An aspartate sits beside a hydrophobic patch on the target, a Beta-Ig-H3/fasciclin protein from Methanosarcinales, offering a binder negative charge and nonpolar surface side by side.

Target sequence: MESKDLIQTAKDMGEFTTLLKAAKALDLMEKYSTEGPFTIFAPVESAFEPIPDSVIDDAFEDLDYLRDIISYHIVEGKYSTEDLRENTTLTTTGGNKLRLRENEGKIFVENTPILKPDIECSNGIIHSIGDILVP

Starting minibinder, 81 residues: DAFSPFSRKGRHRNFRLVYHAMQRILYETGDEEIRRAMKEIFEVLWNNPELLHKAAKLAEKGDFEGVARIFKEIIREARAQ

The predicted pose of the binder on its target:
Amino acid sequence: MESKDLIQTAKDMGEFTTLLKAAKALDLMEKYSTEGPFTIFAPVESAFEPIPDSVIDDAFEDLDYLRDIISYHIVEGKYSTEDLRENTTLTTTGGNKLRLRENEGKIFVENTPILKPDIECSNGIIHSIGDILVP
Amino acid sequence: DAFSPFSRKGRHRNFRLVYHAMQRILYETGDEEIRRAMKEIFEVLWNNPELLHKAAKLAEKGDFEGVARIFKEIIREARAQ
């Protein structure tokens, strides 16, 4: 019995429908189910609620733009919360920096706290977040 | 040049700047009026590329009080109907 990969874990949790739609549109499903290790800061579905449907739909019309957004959520390597506390910045697969800080026991990625940390997968870790990261 | 405020790329660049500003304003001030109106504010801005651009320029300069004033004006106009 083995742990599930990042994609299967995200599917089974049922909280990442829009994120998975974006990954599928970008043809990234196989990569993140087989390659690794990666750390994904995964926006839950409620993170998309304040963004108008027209903004989201328009973003899906420009796959290069969509890829820039998605890649800002992904870091090469496996970073548990213990590892995150030891780092002030991480570099995403898109080449941008993510700033990490801790406040009152919660770890923040930019200005959003990690909601469910340390979701272990066979090829990495998922940390769920409540807002979308934009570079 | 390549990022006119009316182009797809320009509108998304401006939207990202204002989204950052919104998150910063909400984190620092806790303004519940703005928080409750986030989607409405973003809809107005998305459908008004010149206003979105104006807000984005303020955000880019770090003038978050100016951005918040634009948000409050959007809310005020919505409430006046």

That aspartate is the target's Asp58. The binder's first helix runs past it and across target Val55, Ile51 and Val134, while the second covers target Pro50 and Pro52. Every structure here, and every verdict on whether a change helps, hurts or makes no difference, is computed rather than measured. Each variant alters the working design, meaning the best binder so far.

## Position 42

Q: In the second helix, Phe42 rests against target Pro52. Would the binder bind better or worse after changing phenylalanine 42 to methionine?

A: Worse, by prediction. Methionine still reaches the proline, but binder Tyr19 loses its hold on target Ile132 and Val134. A flat ring may seat the helices better than a flexible chain.

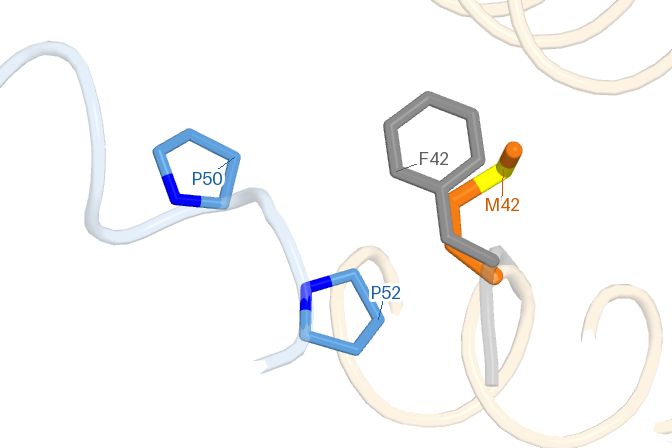
Phenylalanine 42 (gray) to methionine (orange), with target Pro50 and Pro52 in blue. The close-ups each come from a single predicted structure, whose polar contacts are dashed; the discussion ignores those that don't recur across predictions.

## Position 9

Q: Lys9, in the first helix, has no lasting contact with the target. Should changing lysine 9 to glycine count as a downgrade?

A: No, the prediction is essentially a lateral move. Glycine makes no contact either, and binder His12 loses its hydrogen bond to target Tyr65 at little apparent cost.

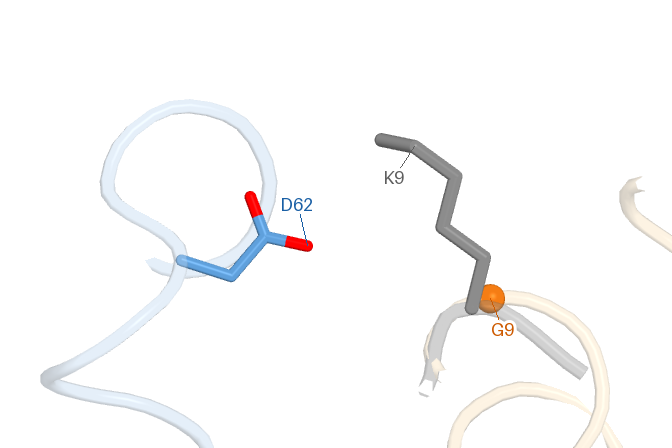
Lysine 9 to glycine, with target Asp62.

## Position 8

Q: Arg8, in the first helix, forms a salt bridge with target Asp58 and touches Asp62. Which way does binding move on changing arginine 8 to isoleucine?

A: Downward, as modelled. Isoleucine touches Asp58 without pairing with its charge, and binder His12 loses its hydrogen bonds. This acidic patch probably prefers a positive partner.

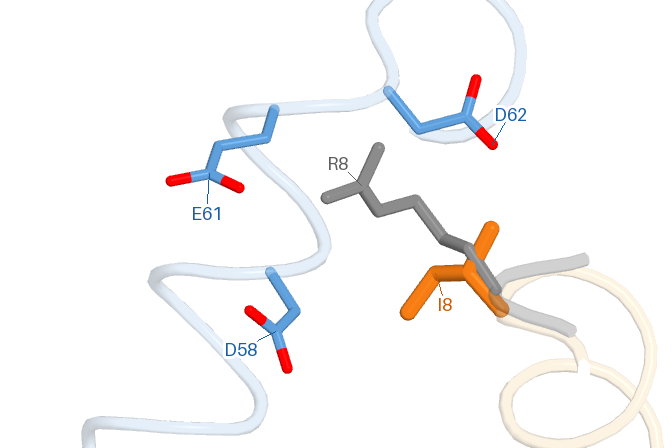
Arginine 8 to isoleucine, with target Asp58, Glu61 and Asp62.

## Position 15

Q: Phe15, midway along the first helix, lies against target Val55. Is binding better or worse after changing phenylalanine 15 to alanine?

A: It is predicted to be far worse. Alanine falls short of the target, and binder Tyr19 loses contact with target Ile51 and its hydrogen bond to Ile132. Removing the ring likely leaves a hollow in the interface.

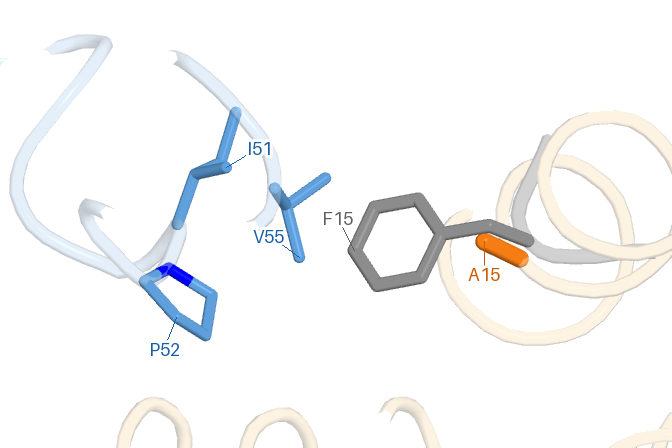
Phenylalanine 15 to alanine, with target Ile51, Pro52 and Val55.

## Position 27

Q: Tyr27, late in the first helix, touches target Arg101 and Phe108 and hydrogen-bonds to the arginine. Is changing tyrosine 27 to phenylalanine a step down?

A: No, computed binding is about the same. The ring keeps Phe108 and lets go of Arg101, suggesting that the hydroxyl's bond adds little.

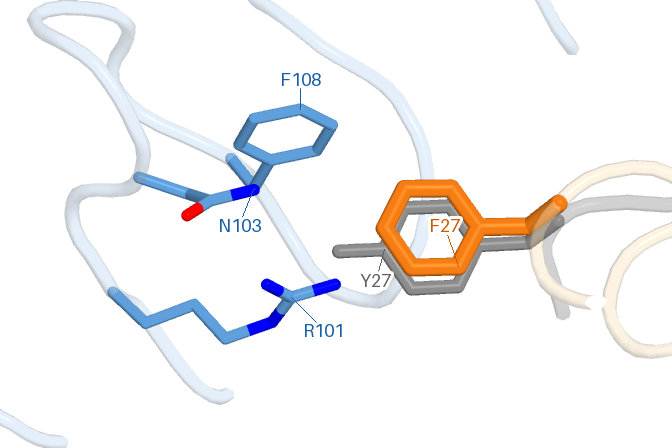
Tyrosine 27 to phenylalanine, with target Arg101, Asn103 and Phe108.

## Position 9 again

Q: Binder Lys9 has no steady partner on the target. Where does binding go on changing lysine 9 to asparagine?

A: Nowhere; the prediction stays flat. Asparagine only grazes target Asp62, probably too lightly to matter.

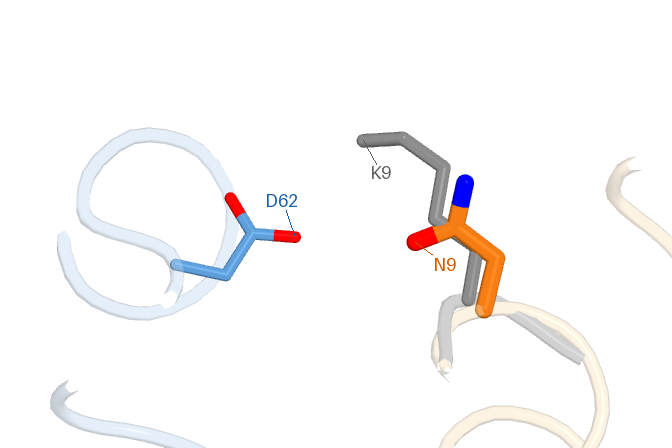
Lysine 9 to asparagine, with target Asp62.

## Position 16

Q: Arg16, in the first helix, lies against target Tyr65 and Val134. Would changing arginine 16 to lysine strengthen or weaken binding?

A: Weaken it, the calculation suggests. Lysine keeps Val134 but loses Tyr65. Since the charge is unchanged, arginine's longer reach and flat tip may be what count.

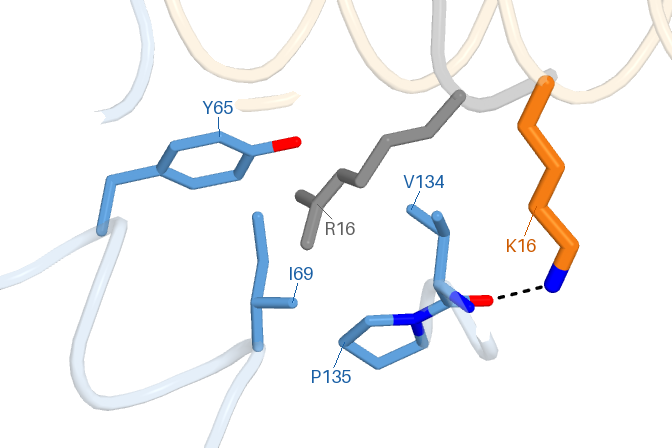
Arginine 16 to lysine, with target Tyr65, Val134 and Pro135.

## Position 27 again

Q: Binder Tyr27 still meets target Arg101 and Phe108. Should changing tyrosine 27 to leucine be considered a downgrade?

A: No, it is a predicted upgrade, and Leu27 joins the working design. Leucine gives up those partners and just brushes target Asn111, while binder Arg16 gains a hydrogen bond to the backbone of target Pro135. Leucine's own contacts do not explain the gain. Since phenylalanine made no difference, shedding the bulky ring may let the helix settle.

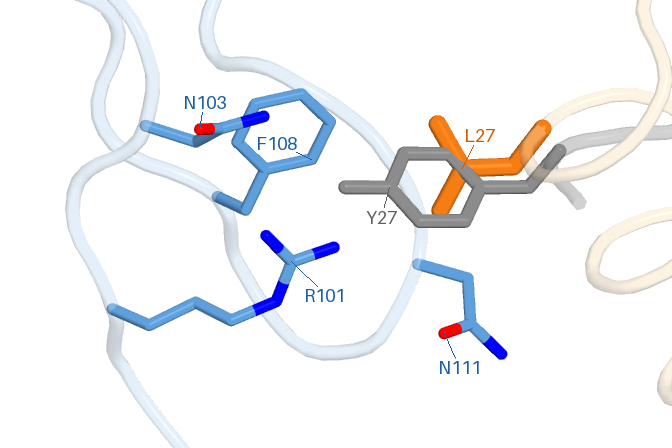
Tyrosine 27 to leucine, with target Arg101, Phe108 and Asn111.

## Position 16 again

Q: Binder Arg16 now bonds to the backbone of target Pro135 as well as touching Tyr65 and Val134. Which direction does binding take on changing arginine 16 to tryptophan?

A: Downward, by prediction. Tryptophan touches target Ile51, Ile132 and Val134 and hydrogen-bonds to Tyr65, but the Pro135 bond goes. Binder Tyr19 also loses its Ile132 bond and Val134 contact, so the large ring may be crowding its neighbour.

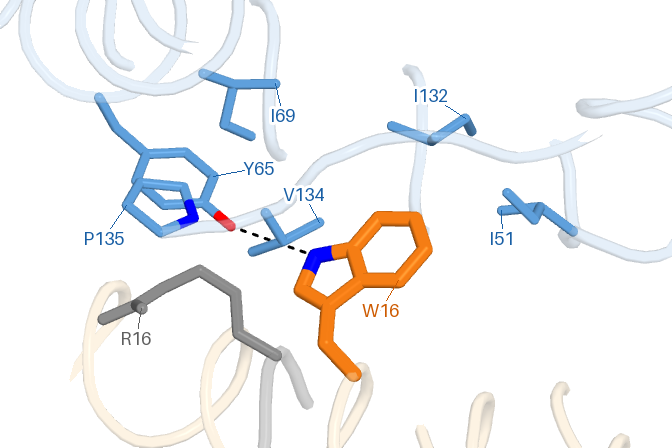
Arginine 16 to tryptophan, with target Ile51, Tyr65, Ile132 and Val134.

## Position 24

Q: Arg24, in the first helix, only skims target Asn111. Is changing arginine 24 to tyrosine a setback?

A: No, it is modelled as a sideways step. Tyrosine finds no steady partner, which fits a position on the fringe of the interface.

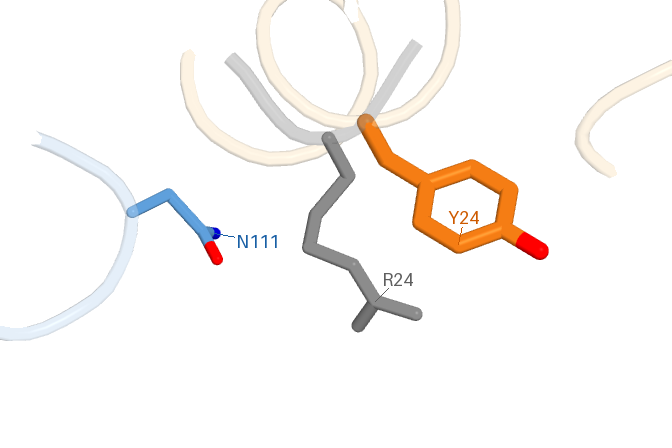
Arginine 24 to tyrosine, with target Asn111.

## Position 16 alongside Leu27

Q: With Leu27 in place, binder Arg16 engages target Tyr65, Val134 and Pro135. Does the binder now fare better or worse on changing arginine 16 to lysine?

A: Worse again, as computed. Lysine keeps Val134 and the backbone bond to Pro135 but misses Tyr65, which again points to arginine's shape.

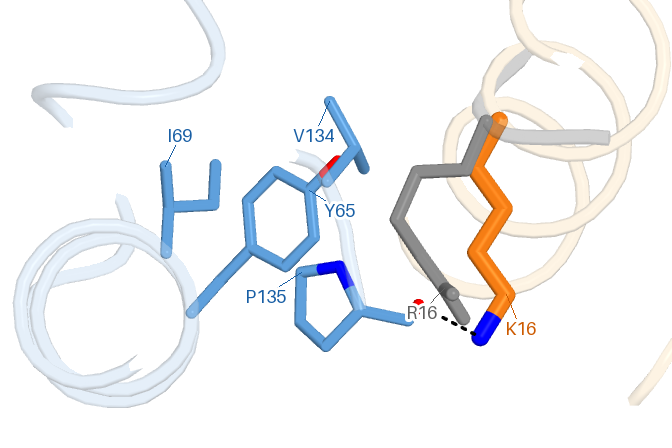
Arginine 16 to lysine, with target Tyr65, Ile69, Val134 and Pro135.

## Position 12

Q: His12, in the first helix, hydrogen-bonds to target Asp58 and nestles against Ala59 and Tyr65. Is changing histidine 12 to tyrosine a downgrade?

A: Yes, a large one is predicted. Tyrosine keeps Tyr65 but bonds to the backbone of Asp58 and loses Ala59, while binder Arg16 parts from Tyr65. A larger, rigid, neutral ring probably fits this acidic corner poorly.

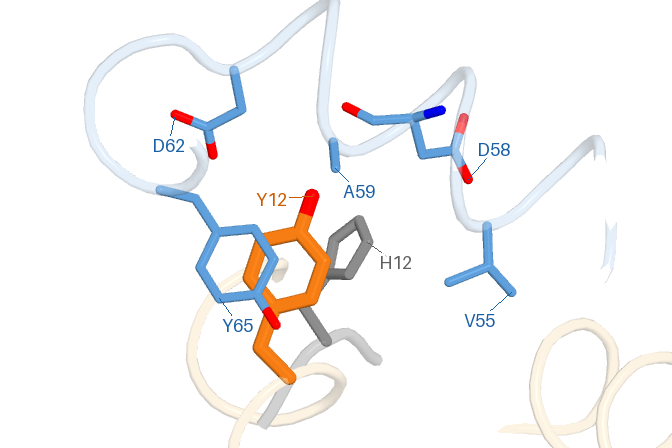
Histidine 12 to tyrosine, with target Asp58, Ala59 and Tyr65.

## Position 15 again

Q: In the working design, Phe15 touches target Ile51 and Val55. Which way does binding move on changing phenylalanine 15 to tyrosine?

A: Sharply downward, by prediction. Tyrosine retains only Val55, and binder Tyr19 loses its bond to the backbone of target Ile132. Burying a hydroxyl without a partner is costly, and this nonpolar spot may have no room for it.

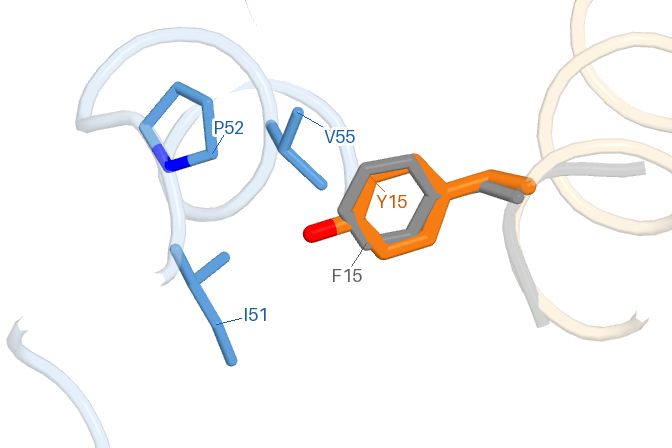
Phenylalanine 15 to tyrosine, with target Ile51, Pro52 and Val55.

## Position 12 again

Q: Binder His12 still sits among target Asp58, Ala59 and Tyr65. Would binding be better or worse after changing histidine 12 to arginine?

A: Better, as modelled, and Arg12 enters the working design. It forms salt bridges with target Asp58 and Asp62 and leans on Tyr65, which binder Arg16 now leaves. Binder Lys39 also gains a salt bridge to target Asp53. Unlike tyrosine, arginine is flexible and positive, which likely suits the clustered acids.

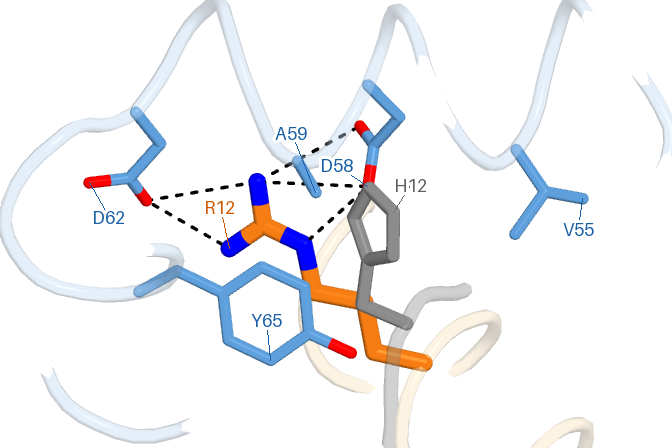
Histidine 12 to arginine, with target Asp58, Asp62 and Tyr65.

## Position 19

Q: Tyr19, in the first helix, touches target Ile51 and Val134 and bonds to the backbone of Ile132. Is changing tyrosine 19 to histidine a step down?

A: No, expected binding is similar. Histidine keeps the nonpolar contacts and hydrogen-bonds to target Asp131 instead, as nearby polar contacts rearrange. Either polar ring seems able to serve.

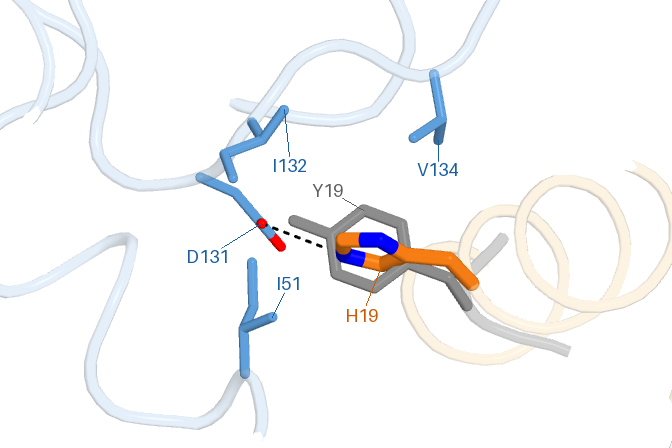
Tyrosine 19 to histidine, with target Ile51, Asp131, Ile132 and Val134.

## Position 15 alongside Arg12

Q: Binder Phe15 still rests on target Val55. Where does binding go on changing phenylalanine 15 to valine?

A: Steeply downward, the calculation says. Valine makes no lasting contact with the target. Being hydrophobic is apparently not enough without the ring's reach.

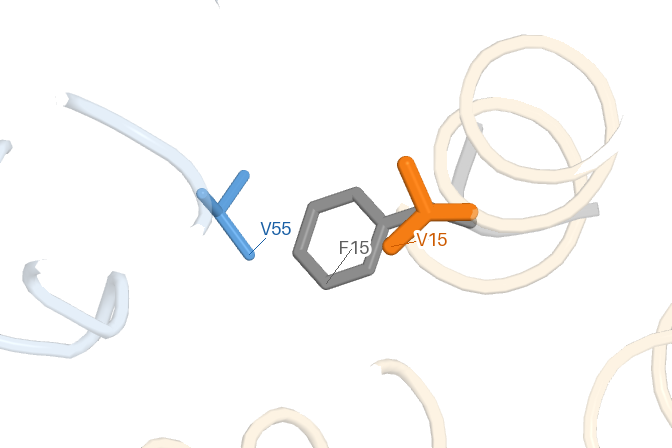
Phenylalanine 15 to valine, with target Val55.

## Position 23

Q: Gln23, in the first helix, touches target Asn111. Would the binder do better or worse after changing glutamine 23 to leucine?

A: Neither; predicted binding is similar. Leucine meets target Asp131 instead, and binder Leu27 reaches target Phe108, seemingly an even trade. Gln23 stays.

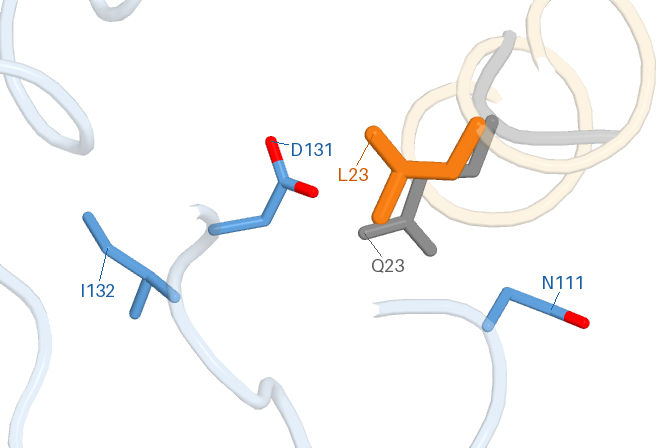
Glutamine 23 to leucine, with target Asn111, Asp131 and Ile132.

## What this target wants

The best design carries two changes, tyrosine 27 to leucine and histidine 12 to arginine. It is predicted to bind far better than the start, and its interface is modelled with confidence.

Final sequence: DAFSPFSRKGRRRNFRLVYHAMQRILLETGDEEIRRAMKEIFEVLWNNPELLHKAAKLAEKGDFEGVARIFKEIIREARAQ

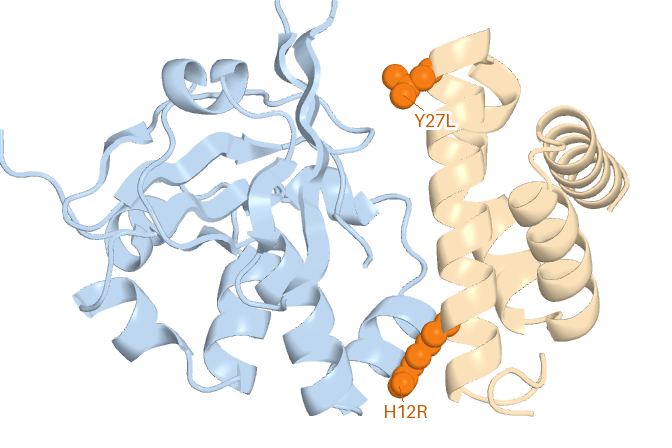
The final complex, with the target pale blue, the binder pale orange and the changed side chains as orange spheres.

The predictions favor positive side chains facing the target's acidic patch: binder Arg8 pairs with target Asp58 and Glu61, and Arg12 with Asp58 and Asp62. Beside them, they favor phenylalanine at binder position 15 against target Val55, arginine at 16 against target Val134, and a hydrogen-bonding ring, tyrosine or histidine, at 19. On the second helix, Phe42 is preferred over methionine for covering target Pro52. At the edge, binder position 27 does better with leucine than with either ring tried, while 9, 23 and 24 tolerate the changes tested.

The predictions argue most strongly against shrinking binder Phe15, giving it a hydroxyl, or placing tyrosine at 12. They also disfavor isoleucine at 8 and lysine or tryptophan at 16, where neither matching arginine's charge nor adding hydrophobic bulk makes up for its loss.